Mutating a minibinder against a winged helix-turn-helix regulator

The target is a winged helix-turn-helix transcriptional regulator from Neotabrizicola shimadae, or possibly one domain of it. Its site is a largely helical surface of aliphatic and aromatic side chains, with charged residues scattered among them. The binder has 73 residues in three helices. All structures and binding effects described here were computed, and none was measured.

Target sequence: METCEDPMPLDQIFMALGDPTRLAIVTRLLEGEATVAQLCAPFGLRQPTISRHLRVLEDAGLIVSGREATRRPRRLRPEAIAAISDWVEPFRKTWDGRFDLLEALADTDPESRKAGP

Starting binder: SDDDDDDDDRLAAMMRMIRRMRGNPDSRKTVKTTVENLAKIIEDLEKRGSPAAEELRELHEAFVIVYEPIENA

Computed backbone of the complex, before any changes:
């Protein structure tokens, strides 16, 4: 992630959502924002555990903290799901029967594929 | 609209990510588990009539797009 060419950390997003608790937290946040305290009860978890999950989600760019300093409710970043969907959409069209083309594109980027003249 | 060069760059970046995840057993298992868990959560949300089902379905579809080449190719 040293460059600006890859703004969508999809592998980090997949890993962040690969935990059932974090996936359930995201699902709950789709229905409205929540504080750490509000998230603890439904999951039967203590605040440090919930806070750790929220940090992973925040680092993946999926949630943000509200501006209210005391409560600091968390919410899904408004465009997060749409941005993911938009990012993968060109892949869907090409993938339908053109996997070998996608492999060729991956082979030709920065590596030795341009080693010709 | 976007030019074709941006799409090619994004496709190449996406394919490199898929190759990385395909080569990592923990990543492959995680993607599969996430896709399966999303399907279950969406089914539950739909039974409850929750509006979250629609947005989560969009996410699930994005994951399936990436999941197929990780598992099947």
């Amino acid at each position: 992630m040293e460059t600006c060419e890859d703004p969508m950390p999809l592998d980090q997003i997949f890993m962040a959502l690969g935990d059932p608790t974090r996936l359930a937290i995201v699902t709950r946040l789709l229905e409205g924002e929540a504080t750490v305290a509000q998230l603890c009860a439904p999951f039967g978890l203590r605040q440090p555990t919930i806070s750790r999950h929220l940090r992973v989600l925040e680092d993946a760019g999926l949630i943000v903290s509200g501006r209210e300093a005391t409560r600091r409710p968390r919410r899904l970043r408004p465009e997060a799901i749409a941005a993911i969907s938009d990012w993968v959409e060109p892949f869907r069209k090409t993938w339908d029967g053109r996997f070998d083309l996608l492999e060729a594109l991956a082979d030709t980027d920065p590596e030795s594929r341009k080693a010709g003249p | 609209s976007d030019d074709d060069d941006d799409d090619d760059d994004r496709l190449a970046a996406m394919m490199r990510m898929i190759r990385r995840m395909r080569g990592n057993p923990d990543s492959r298992k995680t993607v599969k588990t996430t896709v399966e868990n999303l399907a279950k959560i969406i089914e539950d949300l739909e039974k409850r009539g929750s509006p979250a089902a629609e947005e989560l379905r969009e996410l699930h579809e994005a994951f399936v797009i990436v999941y197929e080449p990780i598992e099947n190719a």

Each trial was built on the best design so far and compared with it. Mutated residues always belong to the binder, and the residues they touch belong to the target.

Trial 1 was I18V/I41Y/E55D/E58L. I18 lay against the target's F91, I41 against L23 and T27, E55 against L30, and E58 against I81 and S85. With these mutations, the binder was predicted to bind about equally well, and the starting design stayed. Y41 added A24 and D55 added I81, while V18 lost F91 and L58 kept only S85. Gains and losses may have cancelled.

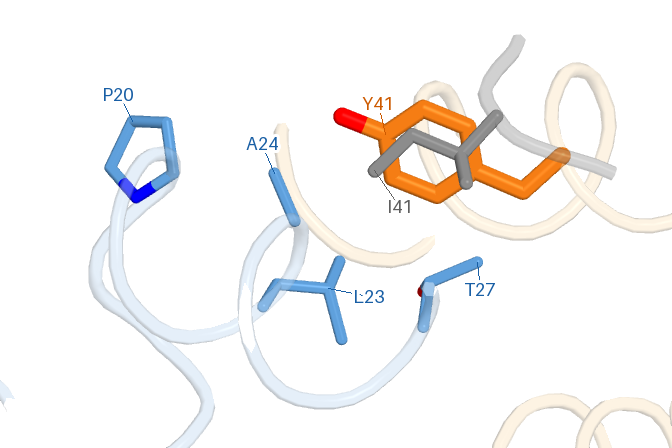
I41Y near the target's L23, A24 and T27, with the old side chain gray, the new one orange and target residues blue. The close-ups each come from a single predicted structure, whose polar contacts are dashed; only those that persist from model to model count as bonds in the text.

Trial 2 was A13Q/E58L/P69A. A13 had no steady partner, E58 touched I81 and S85, and P69 sat on F91, W95 and F99. Predicted binding rose, and this became the best design so far. Q13 hydrogen-bonded to the backbone of the target's M8 and leaned on L10, a reach alanine lacks. A69 kept F91 and W95, while L58 only grazed its neighbors. The hydrogen bond plausibly helped, as might removing a proline from a helix, but neither was isolated.

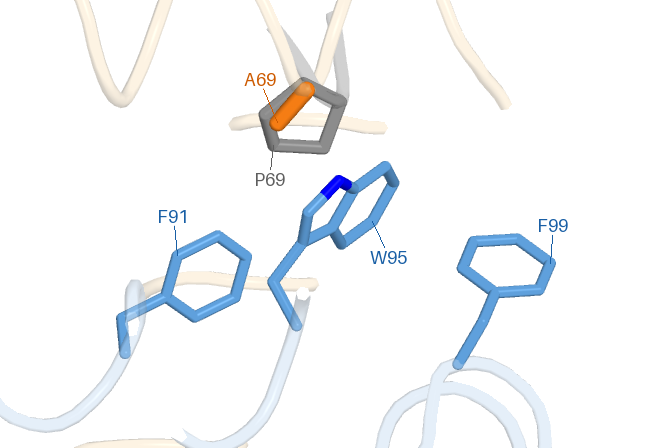
P69A beside the target's F91, W95 and F99.

Trial 3 was R20Y/N37Y/I41H/A69M. R20 formed a salt bridge with the target's D11, N37 brushed P20 and L23, I41 touched L23 and T27, and A69 touched F91 and W95. The mutations weakened modelled binding and were dropped. Y37 rested on P20 and H41 added A24, but Y20 found no steady partner and M69 lost F91. Giving up the charge pair was a likely cost.

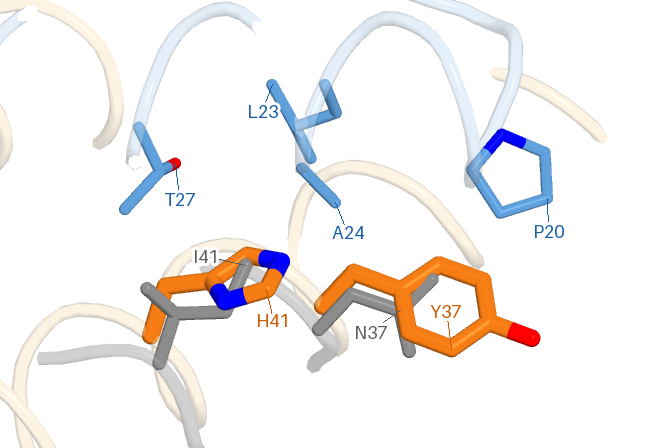
I41H and N37Y with the target's P20, L23, A24 and T27.

Trial 4 was R10G/L38I/L45I. R10 lay on the target's W87, L38 on L23, and L45 on T27. The variant was expected to bind worse and was set aside. I38 held L23, but G10 hardly reached W87 and I45 only skimmed T27 and E31. Glycine has no side chain to cover a tryptophan and tends to loosen helices, and either effect could have contributed.

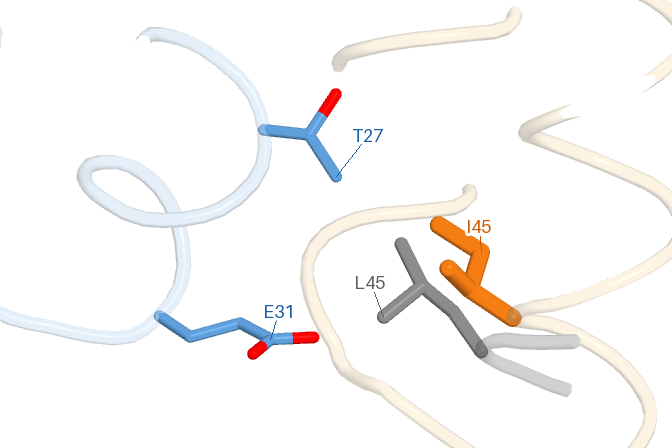
L45I near the target's T27 and E31.

Trial 5 was A12K/L59W/F63Y/A73M. A12 touched the target's L105, L59 touched L17 and I84, F63 touched F14 and L17, and A73 touched W95 and F99. Computed binding dropped, so the trial 2 design stayed. W59 added V26 and Y63 hydrogen-bonded to the F14 backbone, but K12 and M73 had no steady contacts. The larger side chains may have fitted poorly where the alanines had sat close to the target.

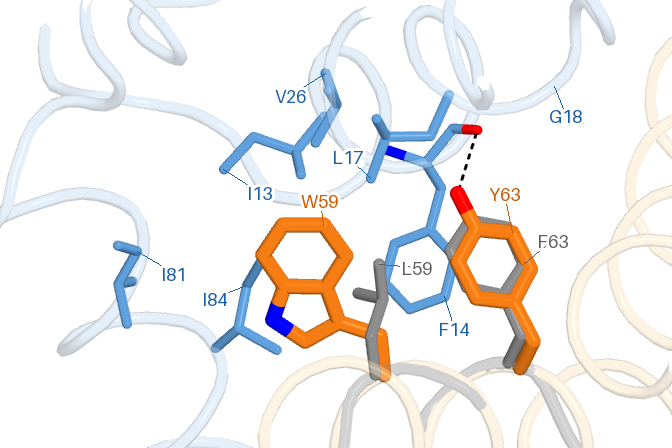
L59W and F63Y near the target's F14, L17, V26 and I84, with the old binder laid onto the new pose.

Trial 6 was R20M/S27L/A69V/N72S. R20 paired with the target's D11, S27 grazed M15, A69 touched F91 and W95, and N72 grazed W95. This set weakened predicted binding and was not kept. L27 settled on M15 and S72 on W95 and F99. However, M20 could touch D11 only without pairing charges, and V69 lost F91. The same losses had appeared in trial 3, suggesting that at least one mattered.

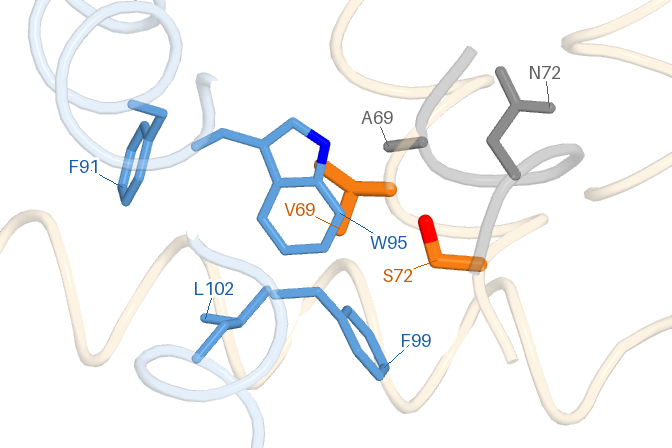
A69V and N72S beside the target's F91, W95 and F99.

Trial 7 was R16H/R22Y/E55L. R16 touched the target's A106, R22 brushed F99 and E103, and E55 lay on L30 and I81. The variant was predicted to bind far worse and was discarded. The pose shifted, with H16 and Y22 lacking steady partners, although L55 kept L30 and I81. These modest local changes do not readily explain so large a fall.

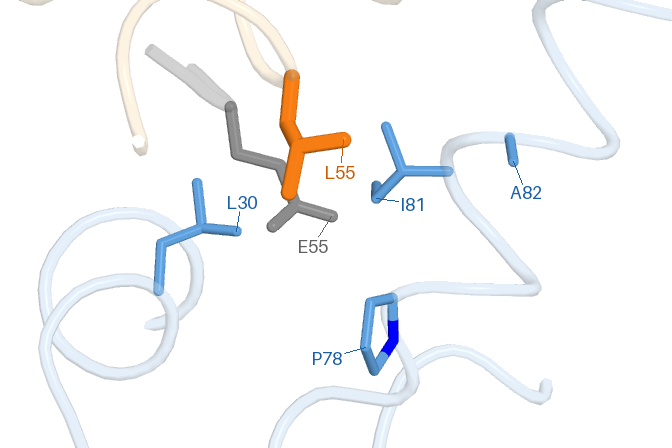
E55L near the target's L30, P78 and I81.

Trial 8 was M17Y/M21V/R22L/I65H. M17 touched the target's L10, D11 and F14, M21 touched F14, R22 brushed F99 and E103, and I65 touched V88, F91 and R92. Modelled binding dropped steeply, and the mutations were left behind. In a shifted pose, Y17 kept only D11, V21 and L22 had no steady contacts, and H65 lay against R92 and W95. Uncovering hydrophobic surface at both F14 and V88/F91 was probably costly.

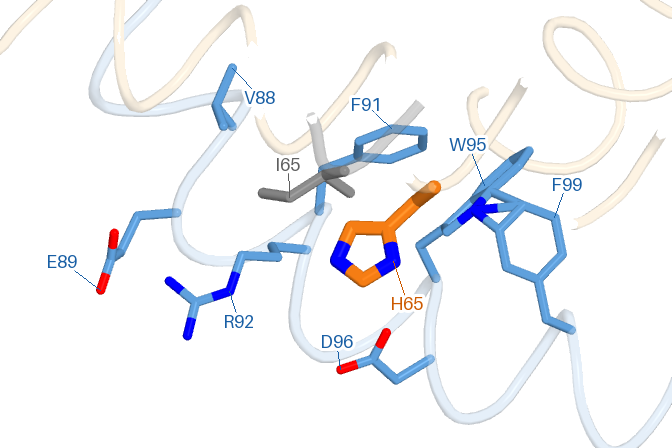
I65H among the target's V88, F91, R92 and W95.

Trial 9 was D5L/N37R/E55Y/I65V. D5 had no steady partner, N37 brushed the target's P20 and L23, E55 touched L30 and I81, and I65 touched V88, F91 and R92. These mutations strengthened predicted binding, giving a new best design so far. L5 reached P7 and W87, R37 rested on P20, Y55 added P78, and V65 kept the isoleucine's partners. Broader nonpolar coverage may have helped, though no single mutation could be credited.

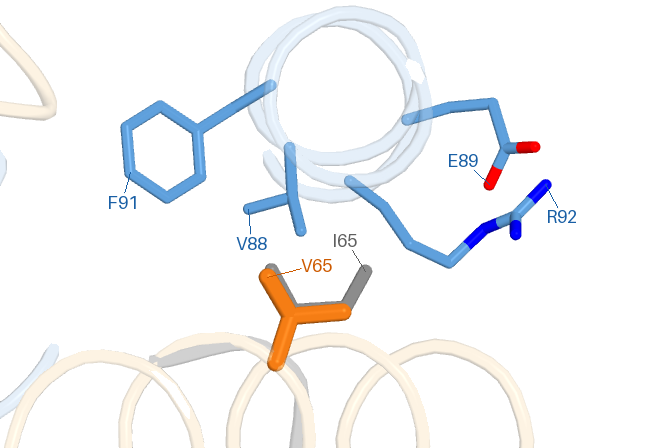
I65V with the target's V88, F91 and R92.

Trial 10 was D2E/L5E/D9A. D2 had no steady contact, L5 touched the target's P7 and W87, and D9 formed a salt bridge with R113. The variant was expected to bind about as well, so the trial 9 design stayed. None of the new residues held a steady contact. This end of the binder apparently contributed little, making L5 an unlikely source of the previous gain.

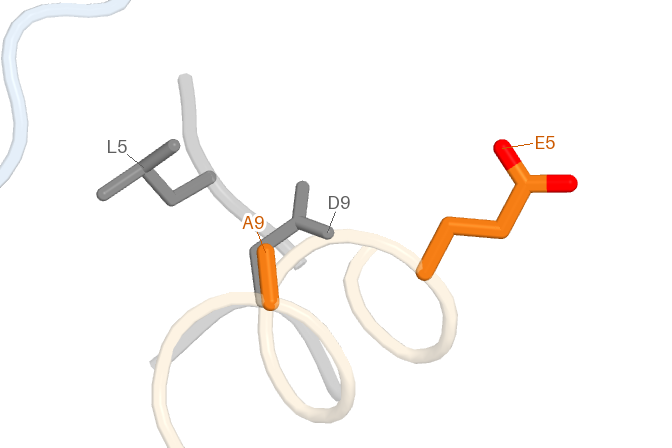
L5E and D9A, with the old binder laid onto the new pose and no target residue close enough to draw.

Trial 11 was I18V/R19N/R37V/L56Y. I18 touched the target's F91, R37 touched P20, and L56 touched T27 and L30. R19 formed salt bridges with E103 and D107, hydrogen-bonded to the E103 backbone and touched A106. Computed binding fell sharply, and the set was dropped. The pose shifted, V18 and N19 had no steady partners, V37 moved to L23, and Y56 hydrogen-bonded to T27 and the L23 backbone. Since I18V had been tolerated in trial 1, the lost salt bridges or the tyrosine's bulk seemed likelier causes.

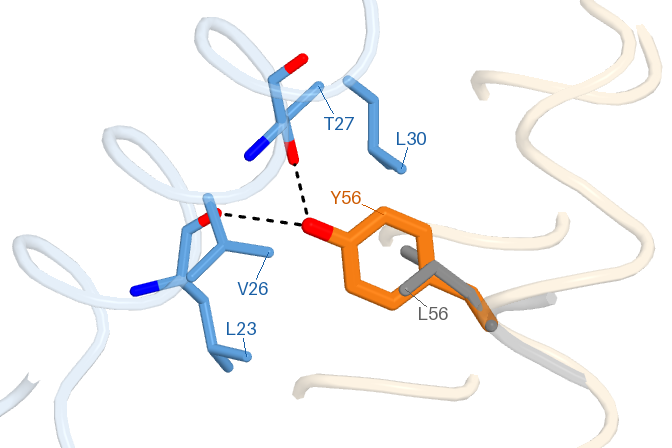
L56Y near the target's L23, T27 and L30, with the old binder laid onto the new pose.

Trial 12 was R10W/A52L/L59V. R10 lay on the target's W87, A52 on L30, and L59 on L17 and I81. The mutations greatly weakened modelled binding and were not kept. W10 spread onto P90 and F91 and L52 added E31, but V59 scarcely reached its partners, and the binder's Q13 lost its hydrogen bond to M8. Extra bulk at the edges apparently could not replace a good fit elsewhere.

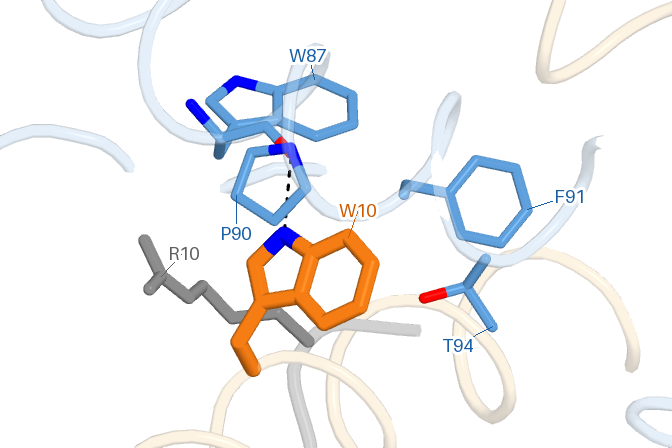
R10W beside the target's W87, P90 and F91.

Trial 13 was L11I/M21F/V31I. L11 touched the target's P90, F91, T94, L102 and L105, M21 touched F14, and V31 had no steady contact. The variant was predicted to bind better and became the best design so far. I11 kept only P90 and F91, but F21 covered D11, F14 and M15, and I31 reached F14 and M15. The binder's R16 also gained a salt bridge with D6. Fuller hydrophobic packing around the target's F14 and M15 was a plausible reason.

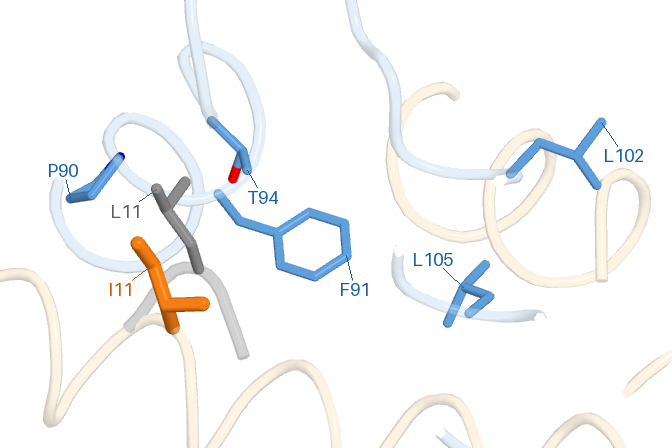
L11I near the target's P90, F91, T94, L102 and L105.

Trial 14 was I11V/R20D/I31L/L59E. I11 touched the target's P90 and F91, R20 paired with D11, I31 touched F14 and M15, and L59 touched L17 and I81. Predicted binding dropped drastically, and the variant was discarded. No reliable pose emerged, so its contacts could not be read. In the earlier pose, D20 would face another acid and E59 would put a charge against hydrophobic residues, both probably unfavorable.

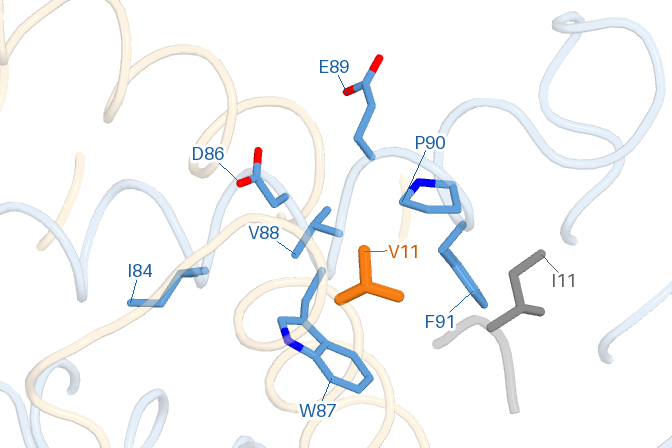
I11V near the target's W87, P90 and F91, with the variant laid onto the earlier design's pose.

Trial 15 was R10V/R20A/S27V. R10 lay on the target's W87, R20 paired with D11, and S27 grazed M15. These changes weakened computed binding, so the trial 13 design stayed. V10 held W87 and V27 met M15, but A20 lost D11, and the binder's R16 lost its salt bridge with D6. Again, nonpolar contact did not seem to repay lost charge pairing.

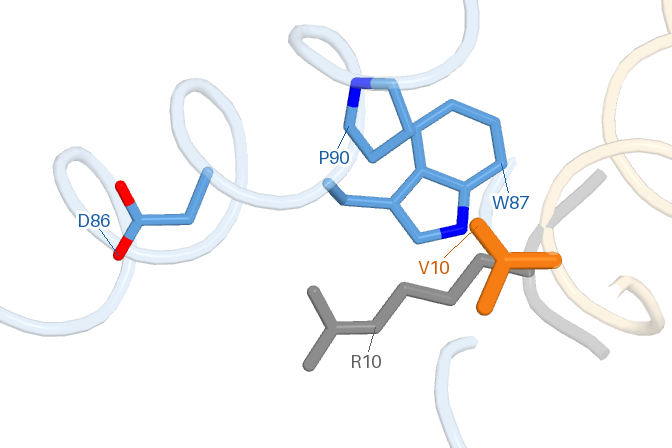
R10V near the target's D86, W87 and P90.

Trial 16 was M17Y/I18W/Y55W. M17 touched the target's L10, D11 and F14, I18 touched F91, and Y55 touched L30, P78 and I81. The variant was expected to bind far worse and was set aside. As the pose shifted, Y17 hydrogen-bonded to L10 and D11 but lost F14, W18 left F91 for F14, and W55 lost P78. Large rings may not fit where the flexible methionine and its neighbor had sat.

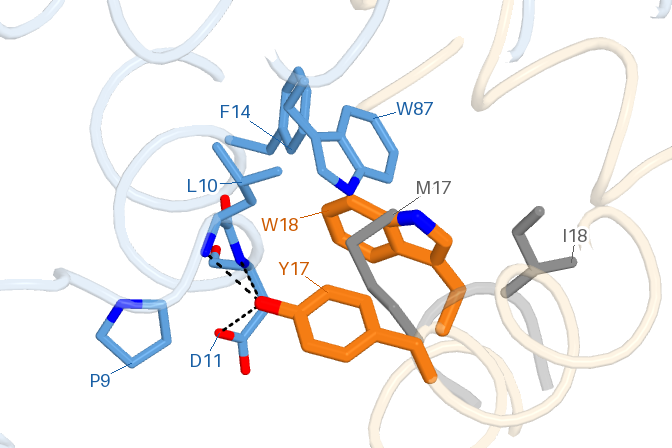
M17Y and I18W near the target's L10, D11 and F14, with the old binder laid onto the new pose.

Trial 17 was R22E/F63L/E71K. F63 lay on the target's F14 and L17, while R22 and E71 had no steady partners. Modelled binding fell steeply, and the mutations were dropped. L63 kept only F14, and E22 and K71 remained free of steady contacts. Losing the ring may have loosened central packing. However, every trial replacing R22 did far worse, which its sparse contacts did not explain.

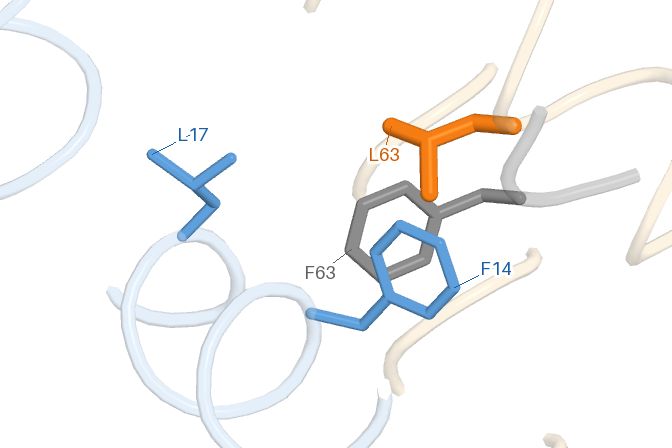
F63L with the target's F14 and L17.

Trial 18 was Q13E/F21M/Y55D/V65I. Q13 touched the target's D6, L10 and W87 and hydrogen-bonded to M8. F21 covered D11, F14 and M15, Y55 touched L30, P78 and I81, and V65 touched V88, F91 and R92. The set left predicted binding about unchanged and was not adopted. E13 kept only W87, M21 kept only M15, D55 lost P78, and I65 traded V88 for W95. The contacts did not explain this tolerance, which cautions against crediting any of these positions alone for earlier gains.

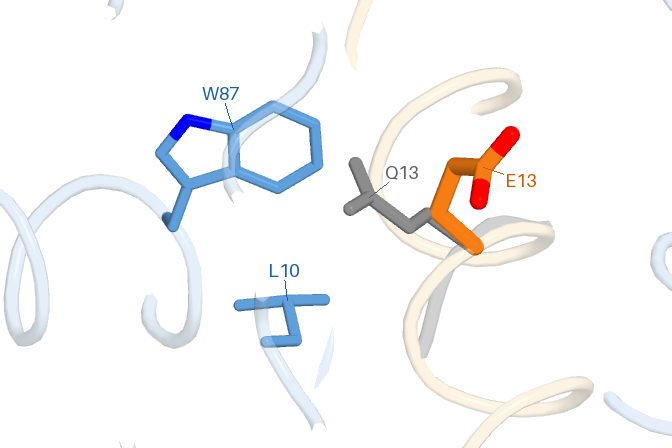
Q13E near the target's L10 and W87, with the old binder laid onto the new pose.

The best design overall came from trial 13 and carried D5L/L11I/A13Q/M21F/V31I/N37R/E55Y/E58L/I65V/P69A. It was predicted to bind far better than the starting binder, with a confidently modelled interface.

Final binder: SDDDLDDDDRIAQMMRMIRRFRGNPDSRKTIKTTVERLAKIIEDLEKRGSPAAEYLRLLHEAFVVVYEAIENA

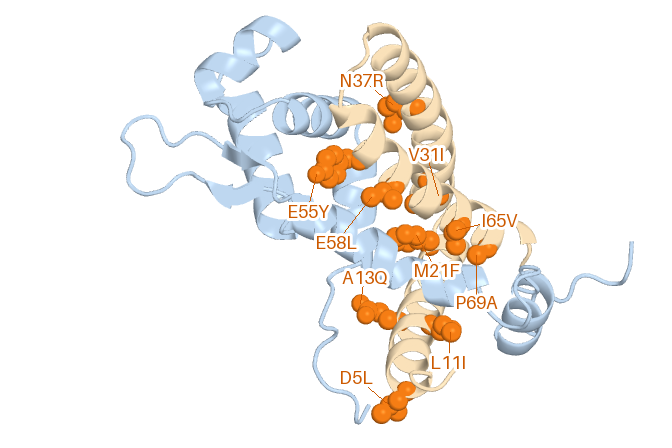
The final complex, with the target pale blue, the binder pale orange and side chains that differ from the start as orange spheres.

The predictions favor a binder that covers this target's hydrophobic surface with closely fitted side chains, though mutations always came in groups, so individual preferences are inferences. Around the target's F14, M15 and L17, they favor methionine at binder position 17, phenylalanine or methionine at 21, isoleucine at 31, leucine at 59 and phenylalanine at 63. Over V88 and F91, they favor aliphatic residues at 11, 14, 15, 18 and 65, with a small alanine at 69. The binder's L38, I41, L45 and L56 cover the stretch along L23, T27 and L30.

At the edges, the predictions favor arginine at binder position 20 opposite the target's D11 and at 10 against W87, and keeping R19 and R22 appears prudent. Binder positions 2, 5, 9, 13 and 55 allow some latitude. The changes to avoid are an acid facing D11, a charge or a different size at 59, and bulky aromatics at 17, 18 or 56, whose new contacts came with shifted poses and weaker predicted binding.